The target is GTP pyrophosphokinase, (P)ppGpp synthetase I, from the Parcubacteria group.

Target sequence: MLRHTLNMPFLKEAQNRETFFRRIAQFLPPHDPRYREIEKAYNDAKDAFRETFRDGGERYFEHLRAVALILIEYLRVKDHHLIVAALMHDSVEDKKEWTIERISSEYGREVALLLEYLSMPDETFGTKHERERIYHERFRFAPREFWFIKLADRLHNLLTLDGRPEDKRRAKIEETVRYYLPYAEQECILIQELEHAIALASAYKPRTSKK

Starting minibinder sequence: SEVDEMLRDPGFLDRFEAYAREKGSDKLVRLIDEFRRDDGNDPRALKRFFHELGRKNPDQFEILIEFIDELAQ

This is the structural model for those sequences.
Amino acid sequence: MLRHTLNMPFLKEAQNRETFFRRIAQFLPPHDPRYREIEKAYNDAKDAFRETFRDGGERYFEHLRAVALILIEYLRVKDHHLIVAALMHDSVEDKKEWTIERISSEYGREVALLLEYLSMPDETFGTKHERERIYHERFRFAPREFWFIKLADRLHNLLTLDGRPEDKRRAKIEETVRYYLPYAEQECILIQELEHAIALASAYKPRTSKK
Amino acid sequence: SEVDEMLRDPGFLDRFEAYAREKGSDKLVRLIDEFRRDDGNDPRALKRFFHELGRKNPDQFEILIEFIDELAQ
């Protein structure tokens, strides 16, 4: 074997509510308030993204669930705050009905702080490019808990680039190498996995010349 | 990390406040004063304050980035 083989069979398996919560049940009984909070996050994320689809046509919720499964199954995260934040990690950014204030009220301060770390600067503070630059600079102050979620999210995004235009794949790879790999190395989270995903994404050849 | 080491220096916040005054940012000085009253000089709380500064107060965050980059020289 000339390179690392990614061992995440749960990303290739069909997933649903039953399979997801069977995994939660291994470390939290169903009557535990923490289990109930994960159930709420599962329902809220699925509802919020019901009409949202990824470029490949799959439901956006499948991405959110996959990120949570990387935390649970591969990274062995048992902290329900991180699992809830993973399920809800795009809600504040993408859904007007979800504000940091609502997250704090419904999920508590710890989840709200995690989602604040994941949020771009307010859109009134300049251009998209300027906000992205500030967002990347904020990484210098991000805690390890943020990196569990963000690096799992980045990994899944890289693993699901098949069929995307070459310019978009190249941009995602460049952003990962420039802004994410240094923190994966610093935190010792998903280093070889991200390198493997980059190699796979770099080797992809489109089946057609139509774009 | 290098930032973590900087933030553990007990004089870091005093020097940053002096830098904010030199740059004429009354808003940043007030935000630092509020942080001192609420959270003190805890490095973990300070990281959270700086991260939130980048989300809510990007102009003041730029002053922080300039200060940190100057220290790294």
């Amino acid at each position: 074997m000339l390179r690392h083989t990614l061992n995440m069979p749960f990303l290739k398996e069909a997933q649903n509510r039953e399979t997801f919560f069977r995994r939660i049940a291994q470390f939290l009984p169903p009557h535990d308030p923490r289990y109930r909070e994960i159930e709420k996050a599962y329902n809220d994320a699925k509802d919020a993204f019901r009409e949202t689809f990824r470029d490949g046509g799959e439901r956006y919720f499948e991405h959110l669930r996959a990120v949570a499964l990387i935390l649970i199954e591969y990274l062995r995260v048992k902290d329900h705050h991180l699992i809830v934040a993973a399920l809800m990690h795009d809600s504040v950014e993408d859904k007007k009905e979800w504000t940091i204030e609502r997250i704090s009220s419904e999920y508590g301060r710890e989840v709200a702080l995690l989602l604040e770390y994941l949020s771009m600067p307010d859109e009134t503070f300049g251009t998209k490019h300027e906000r992205e630059r500030i967002y990347h600079e904020r990484f210098r102050f991000a805690p390890r808990e943020f990196w569990f979620i963000k690096l799992a999210d980045r990994l899944h995004n890289l693993l699901t680039l098949d069929g995307r235009p070459e310019d978009k794949r190249r941009a995602k790879i460049e952003e990962t190498v420039r802004y994410y790999l240094p923190y994966a190395e610093q935190e010792c989270i998903l280093i070889q996995e991200l390198e493997h995903a980059i190699a796979l994404a770099s080797a992809y050849k489109p089946r057609t010349s139509k774009k | 990390s290098e930032v973590d080491e900087m933030l553990r220096d007990p004089g870091f916040l005093d020097r940053f406040e002096a830098y904010a005054r030199e740059k004429g940012s009354d808003k940043l000085v007030r935000l630092i004063d509020e942080f001192r009253r609420d959270d003190g000089n805890d490095p973990r709380a300070l990281k959270r304050f700086f991260h939130e500064l980048g989300r809510k107060n990007p102009d003041q965050f730029e002053i922080l980035i300039e200060f940190i980059d100057e220290l790294a020289q």

All structures here are computer models, and their effects on binding are predicted, not measured.

The first mutant carries R55H, and its predicted affinity is compromised. In the parent, the best design so far, R55 on binder helix 4 lies against target E116, S119 and R138 and forms a salt bridge with E116. Histidine hydrogen-bonds to R138 and the M120 backbone but gives up E116, while binder H51 loses contact with target F141 and A142. These losses apparently outweigh the new bonds, and the parent stays.

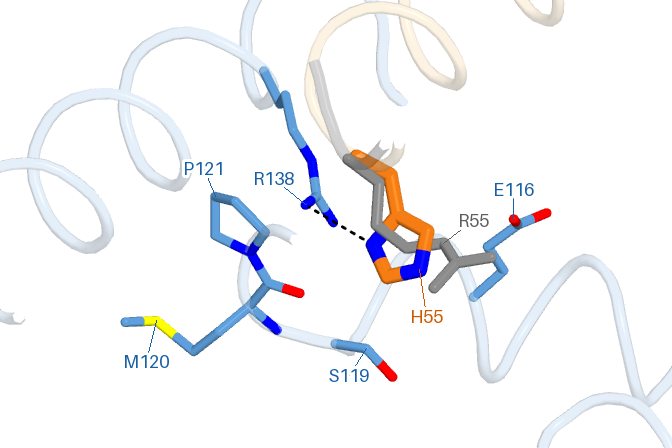
R55H near target E116, S119, M120 and R138, with the old side chain gray, the new one orange and target residues blue, as in all close-ups. These views use one predicted model apiece and draw its polar contacts as dashes; the text follows the consensus of the predictions, so the two can differ.

After R48Y+R55E, the binder is expected to hold the target far more loosely than the parent does. Y48, also on helix 4, trades target Y117 for L113 and a hydrogen bond to E116. E55 replaces the salt bridge to E116 with a like-charge pairing, and binder H51 loses its hydrogen bonds to target R138. Repulsion is a plausible cause, although the mutations are not separated. Both are discarded.

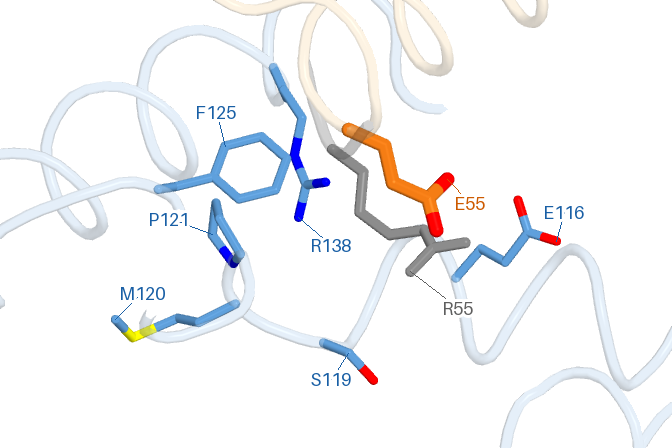
R55E beside target E116, S119, M120 and R138.

Changing the binder by R48H has no net effect on predicted binding. Histidine keeps the contact with target Y117, avoids arginine's like-charge approach to R109, touches L113 and hydrogen-bonds to E116. However, binder R55 loses its salt bridge to that same glutamate. Gains and losses seem to cancel, so R48 remains.

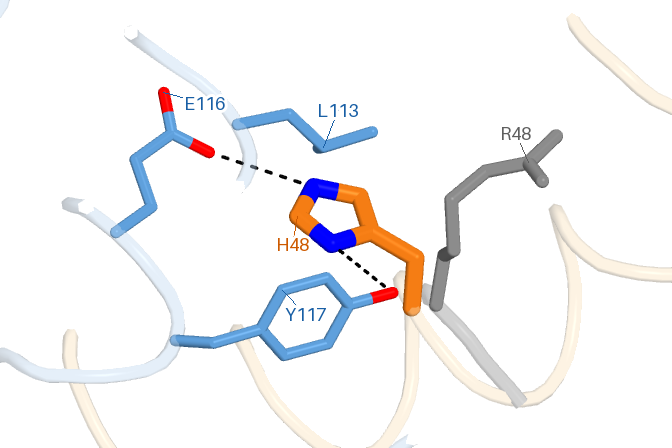
R48H with target L113, E116 and Y117.

For F61M, modelled affinity is reduced. F61 on binder helix 5 rests against target I134, E137, R138 and F141. Methionine no longer reaches E137, and binder I65 comes away from target R140 and F141. A broad, rigid ring probably fills this space better than a flexible chain, and F61 is retained.

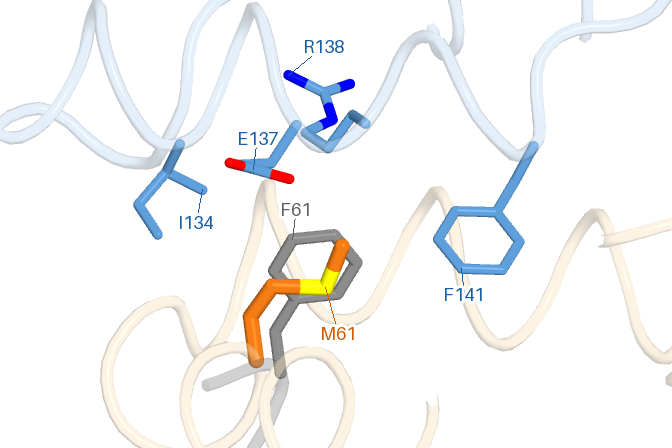
F61M among target I134, E137, R138 and F141.

With H51Y+G54Y, the predicted hold on the target is far weaker than the parent's. Binder H51 normally touches target Y117, F141 and A142 and hydrogen-bonds to R138, while G54, a turn along helix 4, only grazes P121, I134 and R138. The mutant cannot be placed reliably, so its contacts are unknown. Two added tyrosines may crowd the interface, and neither is kept.

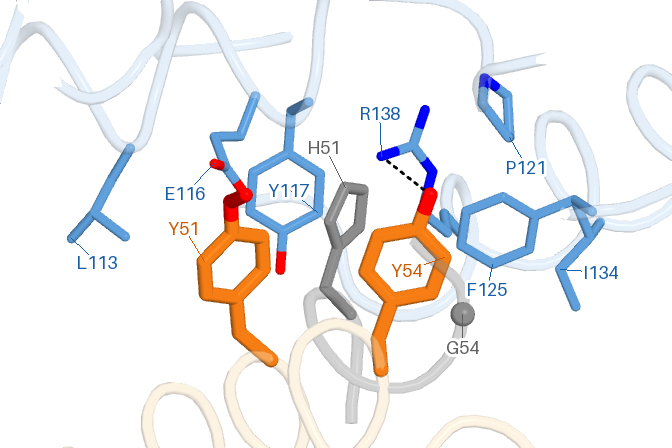
H51Y+G54Y with target Y117, P121, I134 and R138.

The binder next takes G54W+E62W, and predicted binding is impaired. W54 reaches target E116, F125, I134 and R138. On helix 5, W62 touches target R133, I134 and E137 but cannot make glutamate's salt bridge to R133. The binder shifts, and its H51 exchanges hydrogen bonds to target R138 for one to E116. The extra bulk seems to displace useful contacts, and the parent stays.

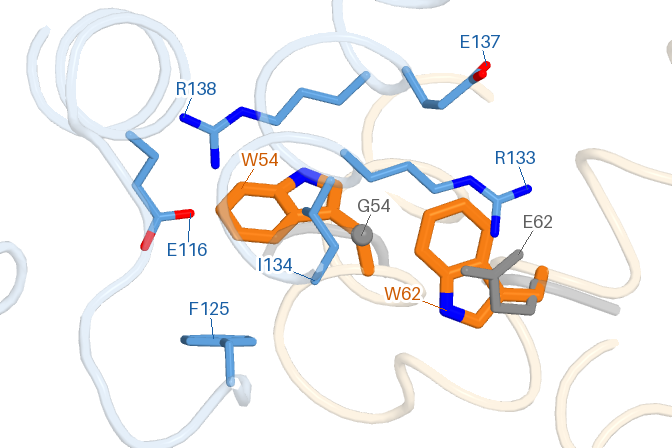
G54W+E62W against target E116, F125, R133, I134 and R138.

For R55Y, predicted affinity is improved. Tyrosine keeps contact with target E116, S119 and R138 and extends to I100. It forfeits the E116 salt bridge but also removes a positive charge from beside R138. Histidine also gave up that bridge, yet reached neither E116 nor I100, so the larger ring's fit is the likely advantage. This mutant becomes the parent.

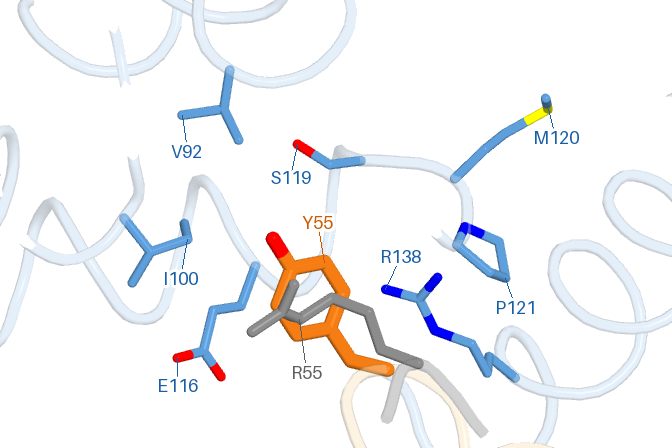
R55Y among target I100, E116, S119 and R138.

After K47R+L64W, the binder is modelled as holding much more loosely than its new parent. Binder positions 47 on helix 4 and 64 on helix 5 touch target F141 both before and after, and R47 adds hydrogen bonds to the backbone of R140 and F141. However, binder H51 and Y55 both lose contact with target R138. Enlarging the residues around F141 may disturb how helix 4 sits, and the pair is dropped.

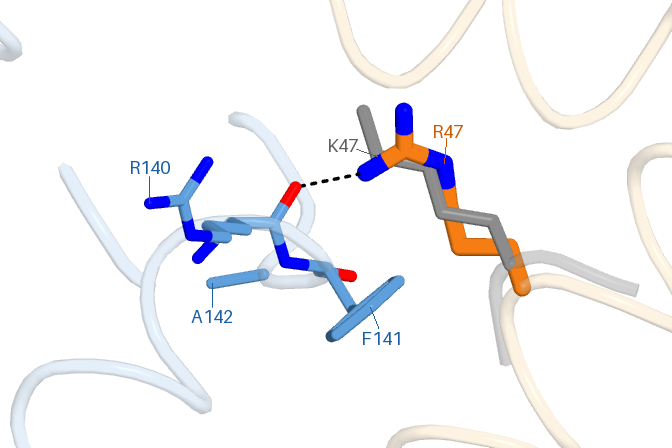
K47R beside target R140, F141 and A142.

The mutation P58D brings a large impairment in predicted binding. Either residue at this helix 5 position touches target F125, but aspartate sets a charge against a nonpolar ring and lacks proline's backbone constraint. Either difference could explain why binder Y55 loses target S119 and R138, and binder E62 loses I134. Proline stays.

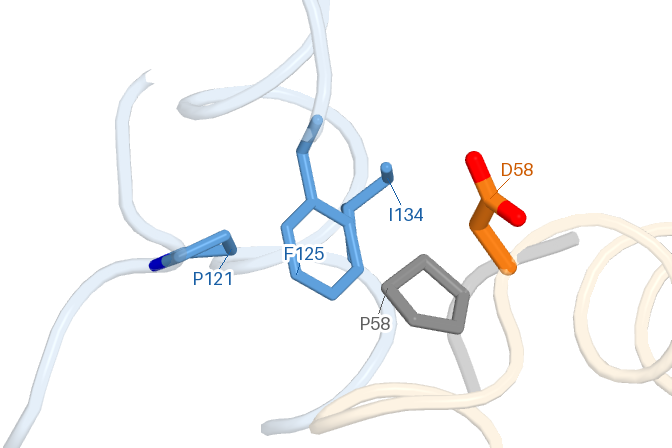
P58D with target P121, F125 and I134.

For H51N+K56R, computed affinity is improved. The smaller N51 keeps contact with target Y117 and hydrogen-bonds to R138. At the end of helix 4, K56 hardly meets target E116 and F125 in the parent, whereas R56 forms salt bridges with E101 and E116. Binder Y55 also gains target M120. Either mutation could be responsible, and both are carried forward.

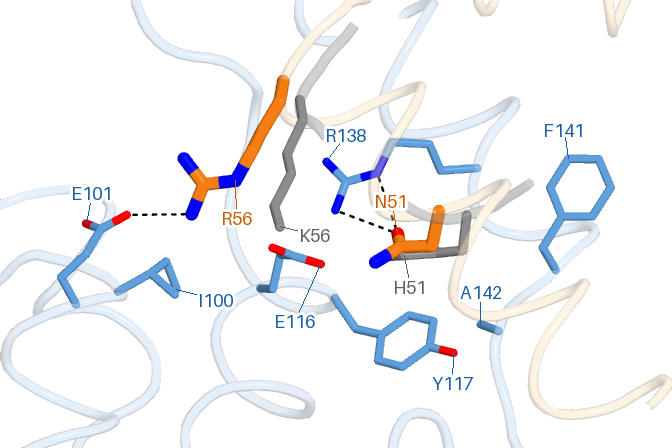
H51N+K56R with target E101, E116, Y117 and R138.

After E62D, the binder is expected to hold the target about as tightly as the parent does. The shorter aspartate preserves the salt bridge to target R133 and gives up contact with I134. This suggests that charge matters more than length here. The parent is unchanged.

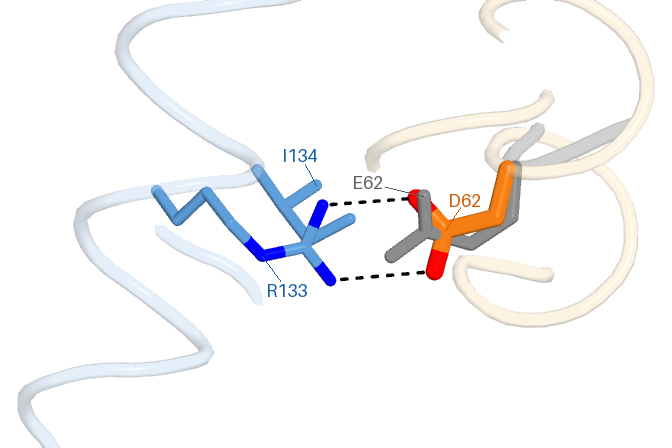
E62D near target R133 and I134.

Changing the binder by E52M+E62D enhances predicted binding. E52 on helix 4 holds a negative charge against target E116, whereas uncharged methionine lies along L113, E116 and Y117. D62 still pairs with target R133. Binder N51 gains further hydrogen bonds to target R138, although binder R56 loses its bridge to E101. Since E62D alone made little difference, M52 probably supplies the gain by replacing repulsion with nonpolar contact. This mutant becomes the parent.

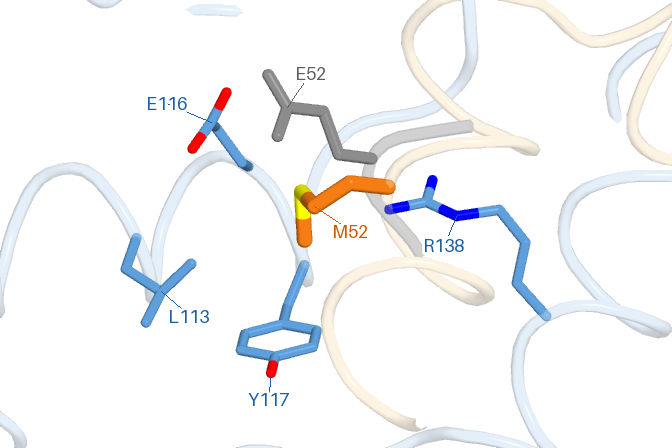
E52M with target L113, E116, Y117 and R138.

For the reversion N51H, predicted affinity is severely compromised. Histidine still touches target Y117, R138 and F141 and adds A142, but it loses the hydrogen bonds that asparagine's side chain makes to R138, leaving only the binder backbone bonded there. In this parent, the compact amide appears to offer a geometry that the ring cannot match. N51 is retained.

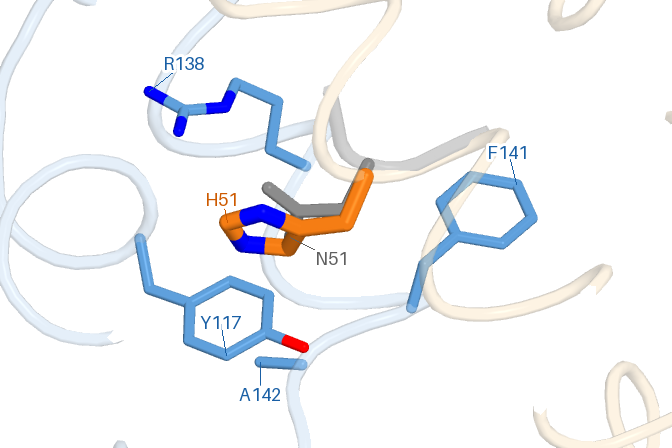
N51H among target Y117, R138, F141 and A142.

With G54Q, the modelled hold is far looser than the parent's. Glycine only skims target P121, I134 and R138, and the glutamine mutant has no dependable binding pose. Together with the tyrosine and tryptophan mutants, this suggests that helix 4 approaches too closely here to accommodate a sizeable side chain. Glycine stays.

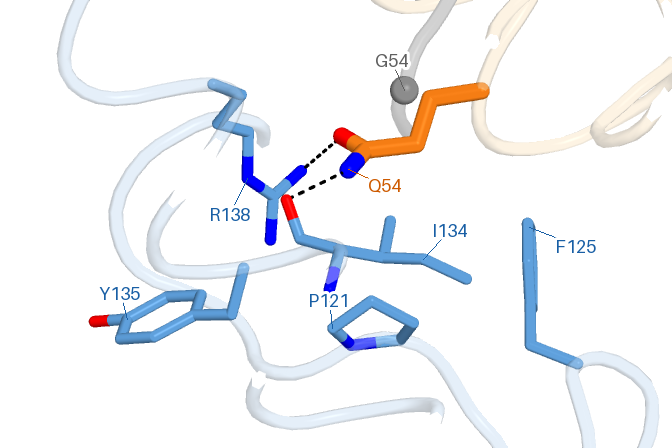
G54Q near target P121, I134 and R138.

Introducing N51E+L64F greatly impairs predicted binding. E51 hydrogen-bonds to target Y117 but abandons R138, despite their opposite charges, while F64 touches target F141 as leucine did. The binder shifts, bringing its S1 to F141 and drawing its M52 away from E116 and Y117. Loss of the R138 bonds is a likely cause, though the larger F64 may contribute. Neither mutation is kept.

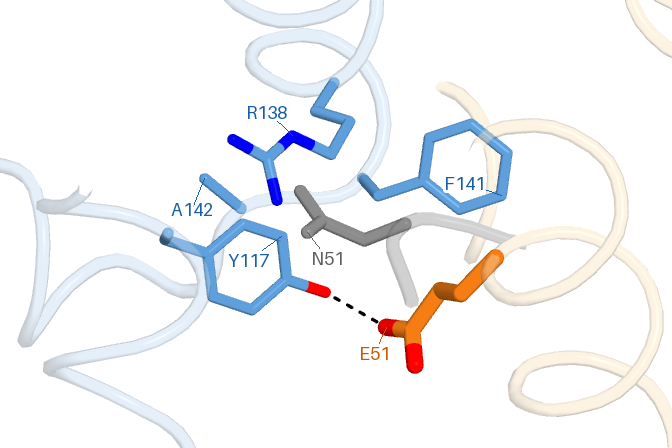
N51E with target Y117, R138, F141 and A142.

For I68Y, predicted affinity is essentially unaltered. On helix 5, tyrosine keeps isoleucine's contact with target F141 and adds R140, but binder I65 loses F141 and binder P58 loses I134. The ring seems to redistribute contact without improving the fit, so the parent stays.

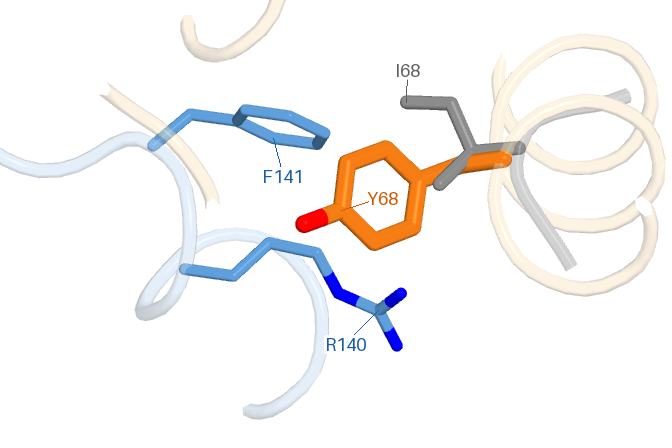
I68Y beside target R140 and F141.

The best design carries H51N+E52M+R55Y+K56R+E62D. Its interface is modelled with confidence, and it is predicted to bind far better than the starting binder.

Final sequence: SEVDEMLRDPGFLDRFEAYAREKGSDKLVRLIDEFRRDDGNDPRALKRFFNMLGYRNPDQFDILIEFIDELAQ

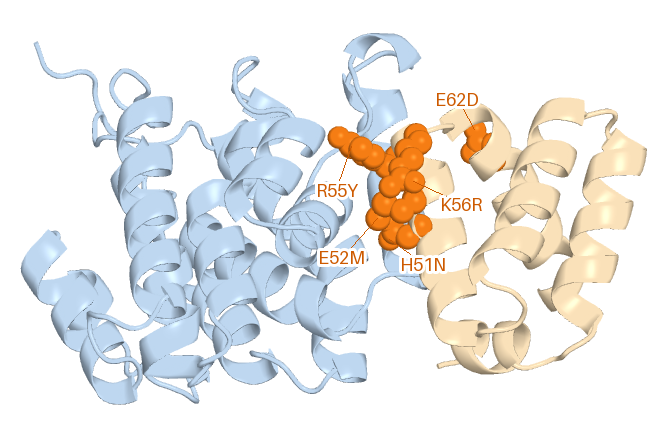
The final complex, with the target pale blue, the binder pale orange and side chains that differ from the start as orange spheres.

Against this target, the predictions favor close contact from binder helices 4 and 5. Target F141 is surrounded by binder V3, K47, F50, N51, F61, L64, I65 and I68, with the aromatic F61 preferred to methionine. Target R138 is best served by a small amide at binder position 51 and a tyrosine at 55, which also spans I100 and the S119 to P121 loop. Position 52 favors an uncharged, nonpolar chain along target L113, E116 and Y117, and position 58 favors proline against F125. Salt bridges complete the interface: binder R56 pairs with target E116, either acidic residue at 62 with R133, and binder D69 with R140. Positions 48 and 68 tolerate some variation.

The predictions argue against replacing binder G54 with a larger residue, putting an acid at 52, 55 or 58, and perhaps adding bulk at 64. Above all, they disfavor changes that pull binder positions 51 and 55 away from target R138, even when new contacts form elsewhere.